Changing a minibinder against Immunity protein 22

The target is Immunity protein 22 from Pedobacter miscanthi.

Target sequence: MKFENKLGKTMYISPTERMKVIHLWMGNTALDEKTYYEYFEQEEKISHFGRNIGLDEEYDEDMIGILPIFEKPVTVQEVLQKKVPIDISSISAAIKAAGQAGINTVNAVFYITDSSITVKEPHQADYNGLSYIGAFKSAL

Starting binder: SLEERLQEEAVRVANRTARLVHQRGFTEEVAEEIRRLIEEYRHNEFVVEELEKILAVVERPIAAERQ

Folding the sequences together gives this model.
Amino acid sequence: MKFENKLGKTMYISPTERMKVIHLWMGNTALDEKTYYEYFEQEEKISHFGRNIGLDEEYDEDMIGILPIFEKPVTVQEVLQKKVPIDISSISAAIKAAGQAGINTVNAVFYITDSSITVKEPHQADYNGLSYIGAFKSAL
Amino acid sequence: SLEERLQEEAVRVANRTARLVHQRGFTEEVAEEIRRLIEEYRHNEFVVEELEKILAVVERPIAAERQ
């Protein structure tokens, strides 16, 4: 992102440094695909996703991953190991956090690898049918 | 300055690469595109450094699945 330097000079922040934190949502949605993806639409507005996490500007579409809804539920471990850029050292913590929310298998996952994001508290019980699992070290 | 221009280029190219990974997943096709980008931008050490980090993540699952 930013190059607003001047006084105080914005230092170059490498893109992979910005992506070192991953925010993760997982769960079992009953939404159809069209409705599921509309949650993320921004076209000159702040998306429903952005409003739910407390943003006052558009999220960076380069940083978000929205997995297609799975035809059959997949275990949390399998999706984290194979389809999410979460660091291996954080997988156990993410599985535990999901289990504390009652989630052992999922049909949907989305994430954003953007360390500038803070998910507004109190956390909602529901984000597009999913639960916010937490922030973890990304593999990036 | 030249350094600032190279760094700005690296932000643009790495963001494009991140979008590719997030949209298309950890596939051999994505890894090949990243390798092509590394070669295209070999003159820019900031691009190469960022993209090699991303490539390593993408290649890890691909190599594991072949076992």

All structures and effects on binding here are computed predictions, not measurements.

What does R19W+F26Y+F46I do to the starting binder? Its Arg19 forms salt bridges with the target's Glu61 and Asp62, Phe26 rests on target Val84 and Pro85, and Phe46 grazes target Tyr12. Predicted affinity falls sharply. No reliable pose emerges; losing the charge pairing may contribute, but the changes cannot be separated.

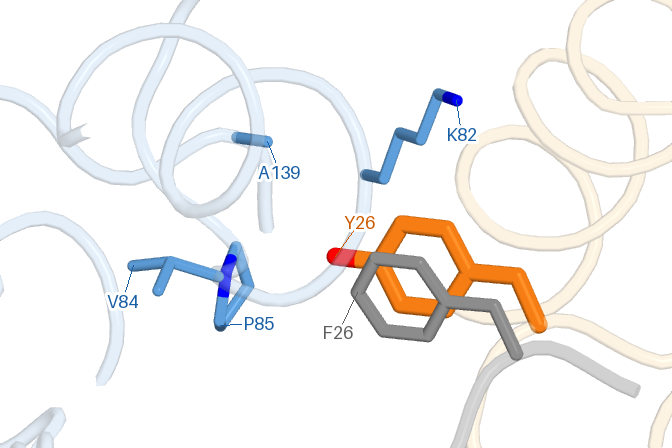
F26Y near target Lys82, Val84, Pro85 and Ala139, with the old side chain gray, the new one orange and the target blue. Only one of the repeated predictions is pictured each time, with dashes for its possible hydrogen bonds; the discussion ignores those that don't recur across predictions.

How does R16K+L20M+P61R fare, when none of these binder residues steadily touches the target? Predicted affinity rises greatly, and this mutant becomes the current lead. Only Arg61 gains contacts, hydrogen bonding to the backbone of target Gln81, Val84 and Ile86. Those bonds, or removing proline from the third helix, could help, though no change is tested alone.

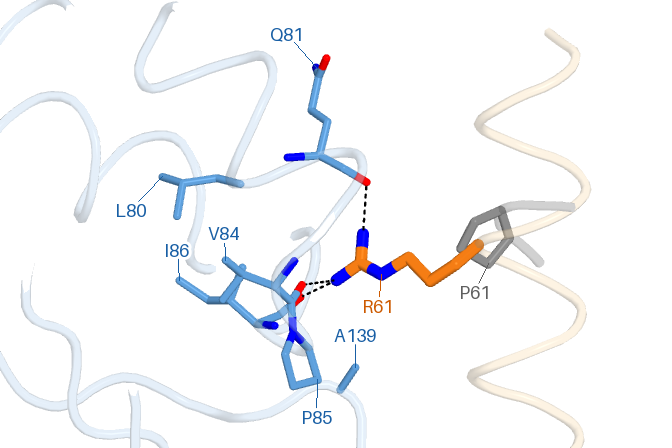
P61R with target Gln81, Val84, Pro85 and Ile86.

What follows from A14E+N15A+F26Y? In the current lead, Ala14 sits on target Pro15, Asn15 on target Asp62 and Met63, and Phe26 along target Lys82 to Pro85. The mutant is predicted to destabilize the complex severely, and cannot be placed with confidence. A charge against proline's nonpolar ring is one possible cause.

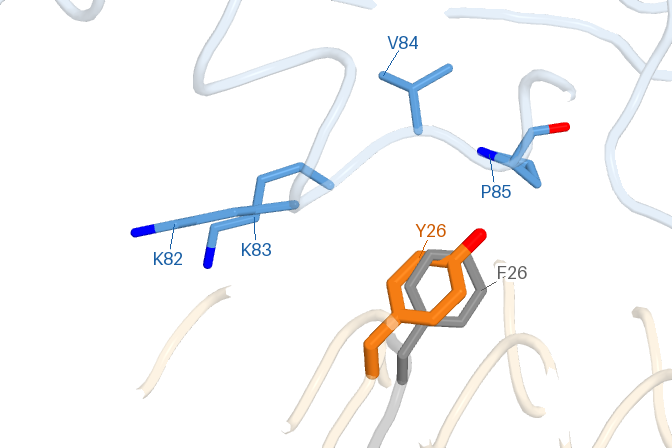
F26Y beside target Lys82, Lys83, Val84 and Pro85.

What about H22R, in the first helix? The binder's His22 lies against target Met63, Ile64 and Gly65 and hydrogen bonds to Tyr111 and Thr113. Predicted affinity rises, and the change is kept. Arg22 still bonds to Thr113, and also reaches Pro85 and the backbone of Asp62. The pose shifts: binder Asn15 bonds to target Asp60 and binder Val21 meets target Leu140, while binder Arg19 loses its salt bridge to Glu61. Arginine's longer reach probably suits this site.

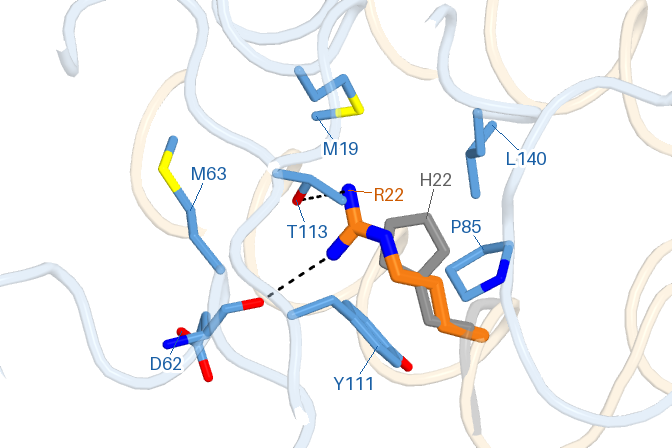
H22R, with the old binder laid onto the new pose, near target Asp62, Pro85, Tyr111 and Thr113.

Does R19K matter, given that the binder's Arg19 pairs with target Asp62? Predicted affinity holds steady, and the current lead stays. Lys19 keeps the salt bridge and binder Lys16 adds another to Asp62, suggesting that either positive side chain serves.

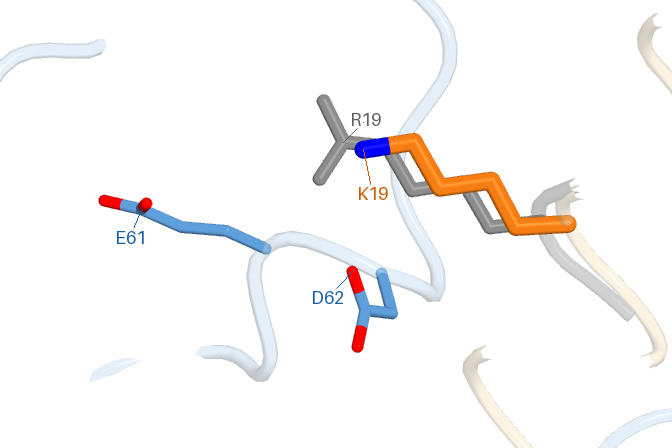
R19K with target Glu61 and Asp62.

What happens with E3L+R19F+R22E? The binder's Glu3 has no lasting contact, while both arginines engage target Asp62, and Arg22 also holds Pro85 and Thr113. Predicted affinity falls steeply. Phe19 loses touch with the target and Glu22 retains only Pro85. Replacing positive charges with a ring and an acid probably suits this acidic patch poorly.

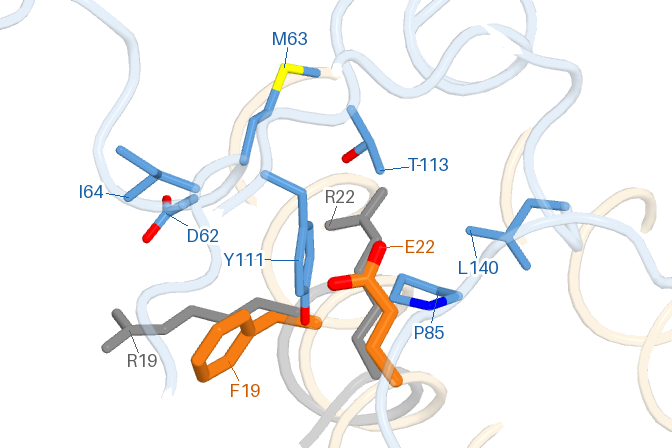
R22E and R19F near target Asp62, Pro85 and Thr113.

How does A10M turn out, where the binder's alanine just brushes target Tyr12 and Pro15? It is predicted to destabilize the complex. Met10 settles on Pro15, and Tyr12 gains binder Glu8 but loses binder Phe46. The larger side chain may disturb the packing around Tyr12.

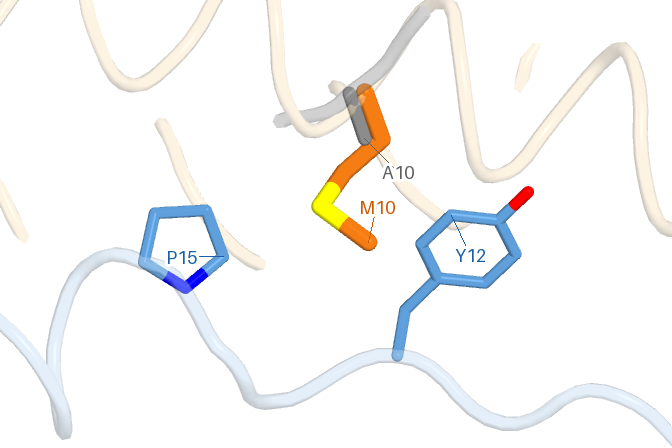
A10M with target Tyr12 and Pro15.

What comes of R19Q+E50Q+I54K? Binder Arg19 pairs with target Asp62; in the third helix, Glu50 hydrogen bonds to target Ser14 and Thr16, and Ile54 leans on Thr16. Predicted affinity falls a long way, with no dependable pose. Disturbing both sites at once may be responsible.

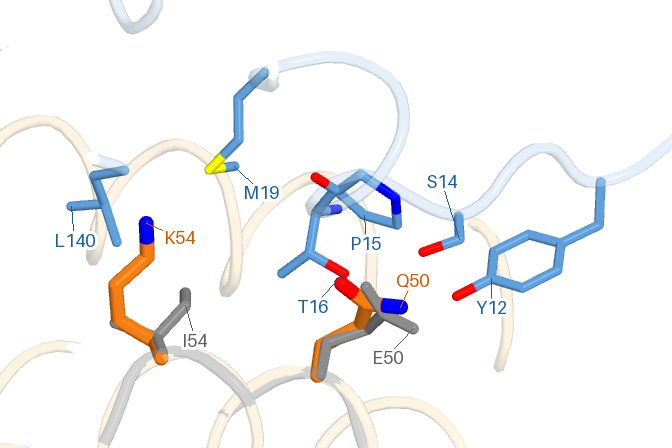
E50Q and I54K, laid onto the earlier design's pose, near target Ser14, Pro15, Thr16 and Met19.

And E4A+R19S+F46L? The binder's Glu4 has no regular partner, Arg19 pairs with target Asp62, and Phe46 lies on target Tyr12. Predicted affinity is about the same, so the mutant is not adopted. Ser19 touches Asp62 without a salt bridge, and Leu46 only skims Tyr12. The binder may compensate, since its Lys16 now pairs with Asp62 and its Ala10 packs against Tyr12.

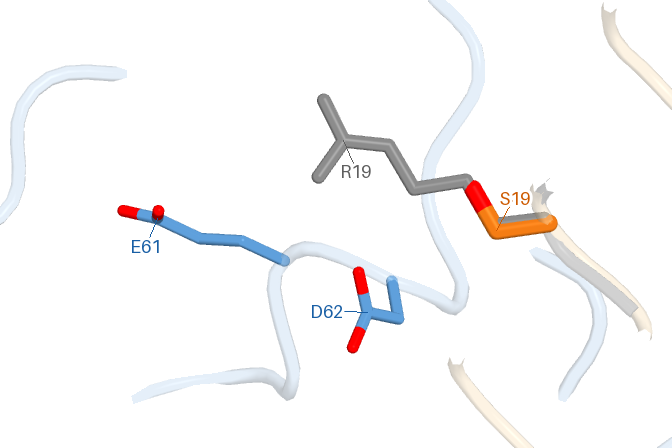
R19S with target Glu61 and Asp62.

What does E40R do, reversing a second-helix charge that makes no steady target contact? Predicted affinity is essentially unchanged, and the current lead stands. Arg40 finds no partner either, presumably being too far from the interface.

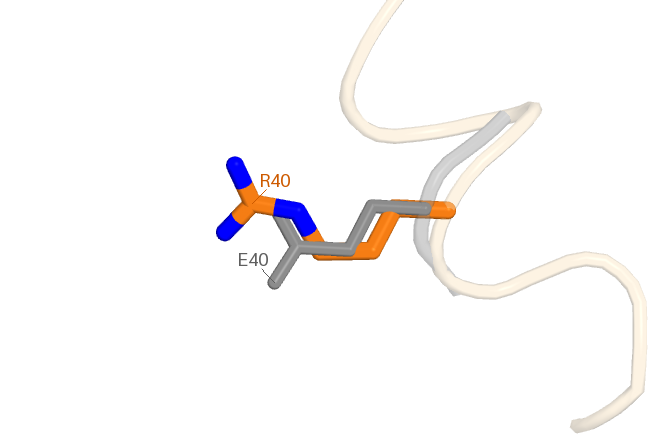
E40R, with no target residue close enough to draw.

How does the complex respond to R22N+K53R+I54L? Binder Arg22 spans target Asp62, Pro85 and Thr113, while Lys53 and Ile54 rest on target Thr16. The mutant is predicted to destabilize it greatly. Arg53 and Leu54 stay on Thr16, the arginine adding a hydrogen bond, but Asn22 touches only target Tyr111, and binder Asn15 loses Asp60. The shorter side chain at 22 is the likeliest cause.

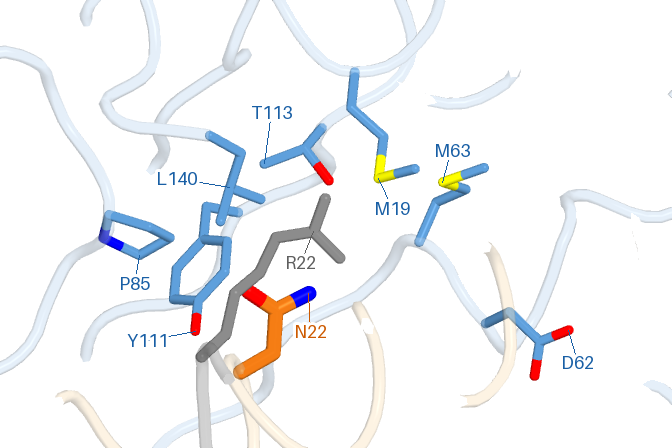
R22N near target Asp62, Pro85, Tyr111 and Thr113.

What is the effect of E4M+F46L+E50Y? Binder Glu4 has no steady contact, Phe46 meets target Tyr12, and Glu50 bonds to target Ser14 and Thr16. Predicted affinity falls markedly. Tyr50 gives up those bonds to lie on target Met19, the pose shifts, and binder residues 7, 11 and 46 leave Tyr12. Since F46L appeared in a neutral mutant, suspicion falls mainly on the bulky Tyr50.

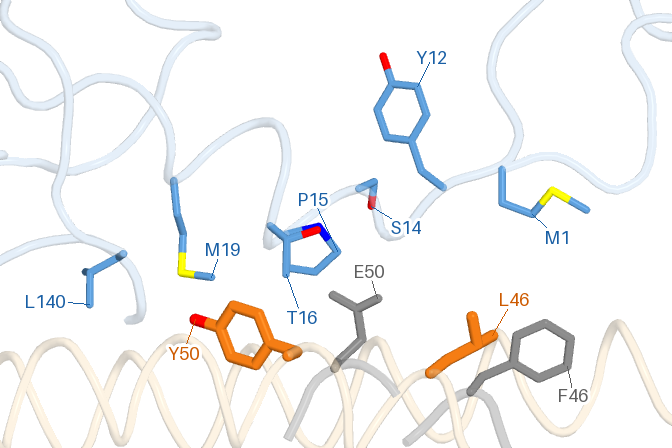
E50Y and F46L near target Tyr12, Ser14, Thr16 and Met19.

What about R19E alone, at the binder's salt bridge to target Asp62? A large fall in predicted affinity follows. Glu19 makes no steady contact, and binder Arg22 no longer packs against target Thr113. Lysine and serine were tolerated here, so repulsion from the target's acids is a better explanation than the missing bridge alone.

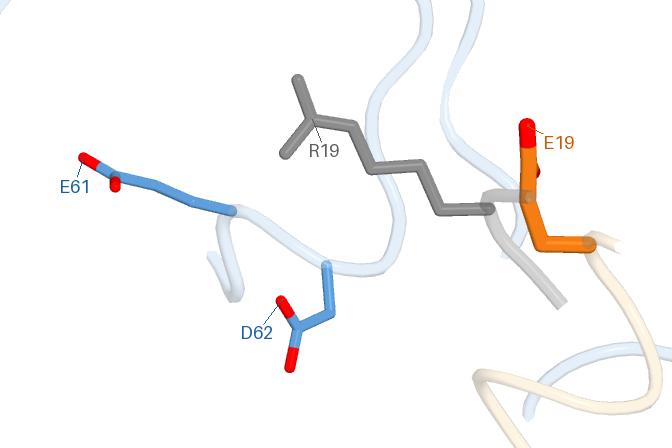
R19E with target Glu61 and Asp62.

Where does E3N+Q7V+K16L lead? Binder Glu3 has no stable partner, Gln7 lies on target Tyr12, and Lys16 grazes target Asp62. The mutant is predicted to destabilize the complex strongly. Val7 only brushes target Met1, and Asn3 and Leu16 make no lasting contact. Binder Asn15, Arg19 and Arg22 also lose interactions with Asp60, Asp62 and Thr113, respectively. Losing either the Tyr12 packing or a charge near the acids could contribute.

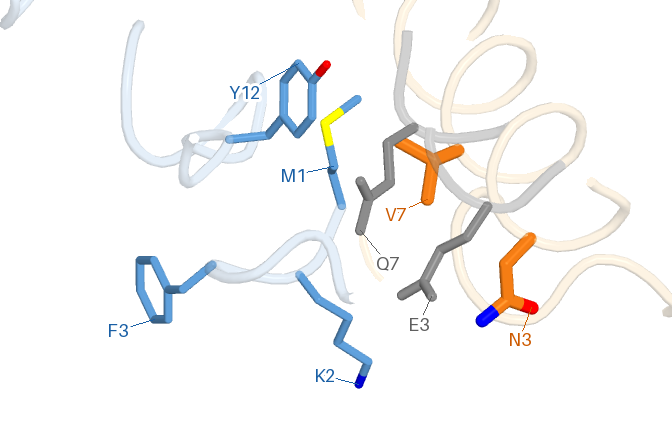
Q7V and E3N near target Met1, Lys2, Phe3 and Tyr12.

What does E4D+A10S+E50D bring? Binder Glu4 is unpaired, Ala10 skims target Tyr12 and Pro15, and Glu50 bonds to target Ser14 and to both side chain and backbone of Thr16. Predicted affinity falls heavily. Asp4 pairs with target Lys2 and Ser10 changes little, but Asp50 loses the Ser14 and backbone bonds, while binder Val11 leaves Tyr12 and binder Arg22 leaves Thr113. Aspartate may be too short despite its matching charge.

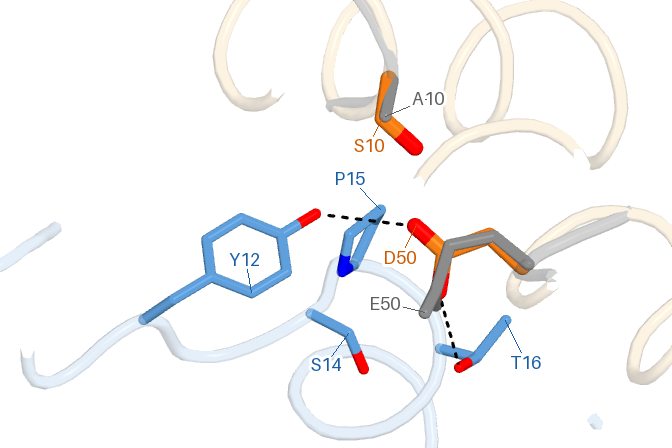
E50D and A10S near target Tyr12, Ser14, Pro15 and Thr16.

How does A14V+A18G+H43G compare? Binder Ala14 touches target Pro15, Ala18 touches target Met19 and Leu140, and His43, in a loop, has no steady contact. The mutant is predicted to stabilize the complex and becomes the current lead. Val14 stays on Pro15 while Gly18 barely reaches its partners. Binder Phe26 gains target Ala139 and Leu140, and binder Ile54 gains Met19. Nonpolar surfaces may fit together better, though no single change can be credited.

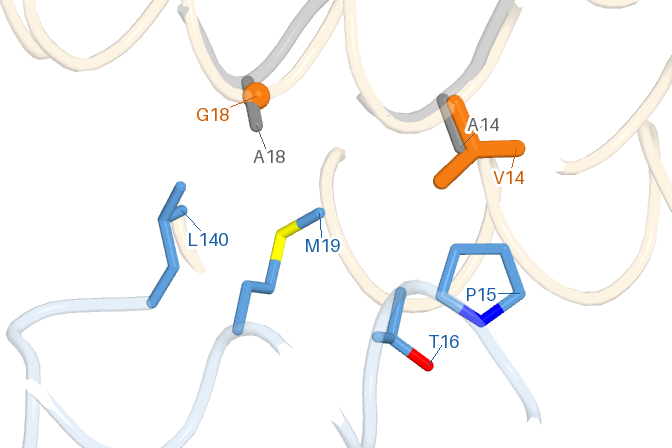
A14V and A18G near target Pro15, Thr16, Met19 and Leu140.

What happens when V14Q replaces the binder's valine on target Pro15? Predicted affinity falls drastically, and no trustworthy pose remains. As with the earlier glutamate, a longer polar side chain probably fits badly against the ring.

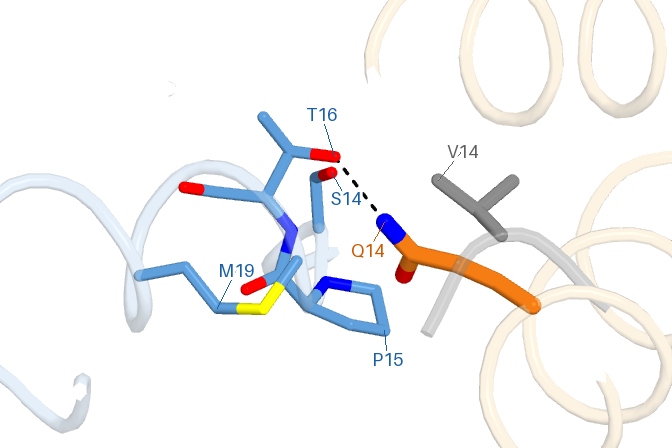
V14Q near target Ser14, Pro15, Thr16 and Met19.

The best design carries A14V+R16K+A18G+L20M+H22R+H43G+P61R, with a confidently modelled interface and predicted affinity far above the start.

Final binder: SLEERLQEEAVRVVNKTGRMVRQRGFTEEVAEEIRRLIEEYRGNEFVVEELEKILAVVERRIAAERQ

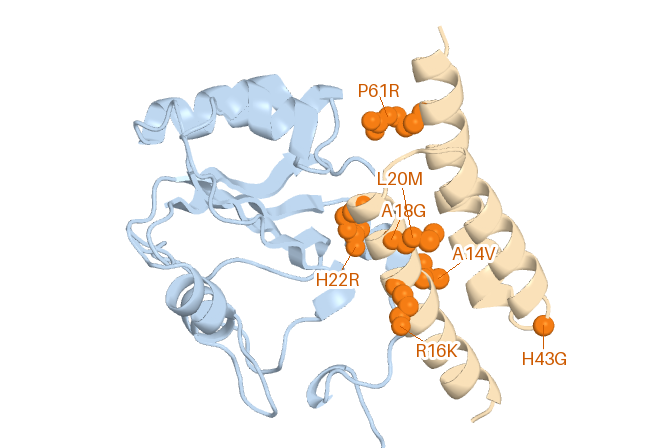
The final complex, with the target pale blue, the binder pale orange and the side chains that differ from the start as orange spheres.

For this target, the predictions favor a binder whose first and third helices carry the interface. Around target Asp60 to Asp62, they favor Asn15 and a positive charge at binder position 19, or possibly 16, with Arg22 reaching from the Asp62 backbone to Thr113. Glutamate at 50 suits target Ser14 and Thr16; every replacement came with a large predicted loss, though always alongside other changes.

They also favor a compact nonpolar residue at binder position 14 on target Pro15, and small residues at 10 and perhaps 18. Binder Gln7, Val11 and Phe46 cover target Tyr12, while binder Val21, Phe26, Ile54 and Val57 meet the patch formed by Met19, Ala139 and Leu140. Arg61 arrived with a large predicted gain, but its backbone bonds are not steady contacts in the final model. The clearest things to avoid are an acid at 19, a long polar side chain at 14 and methionine at 10.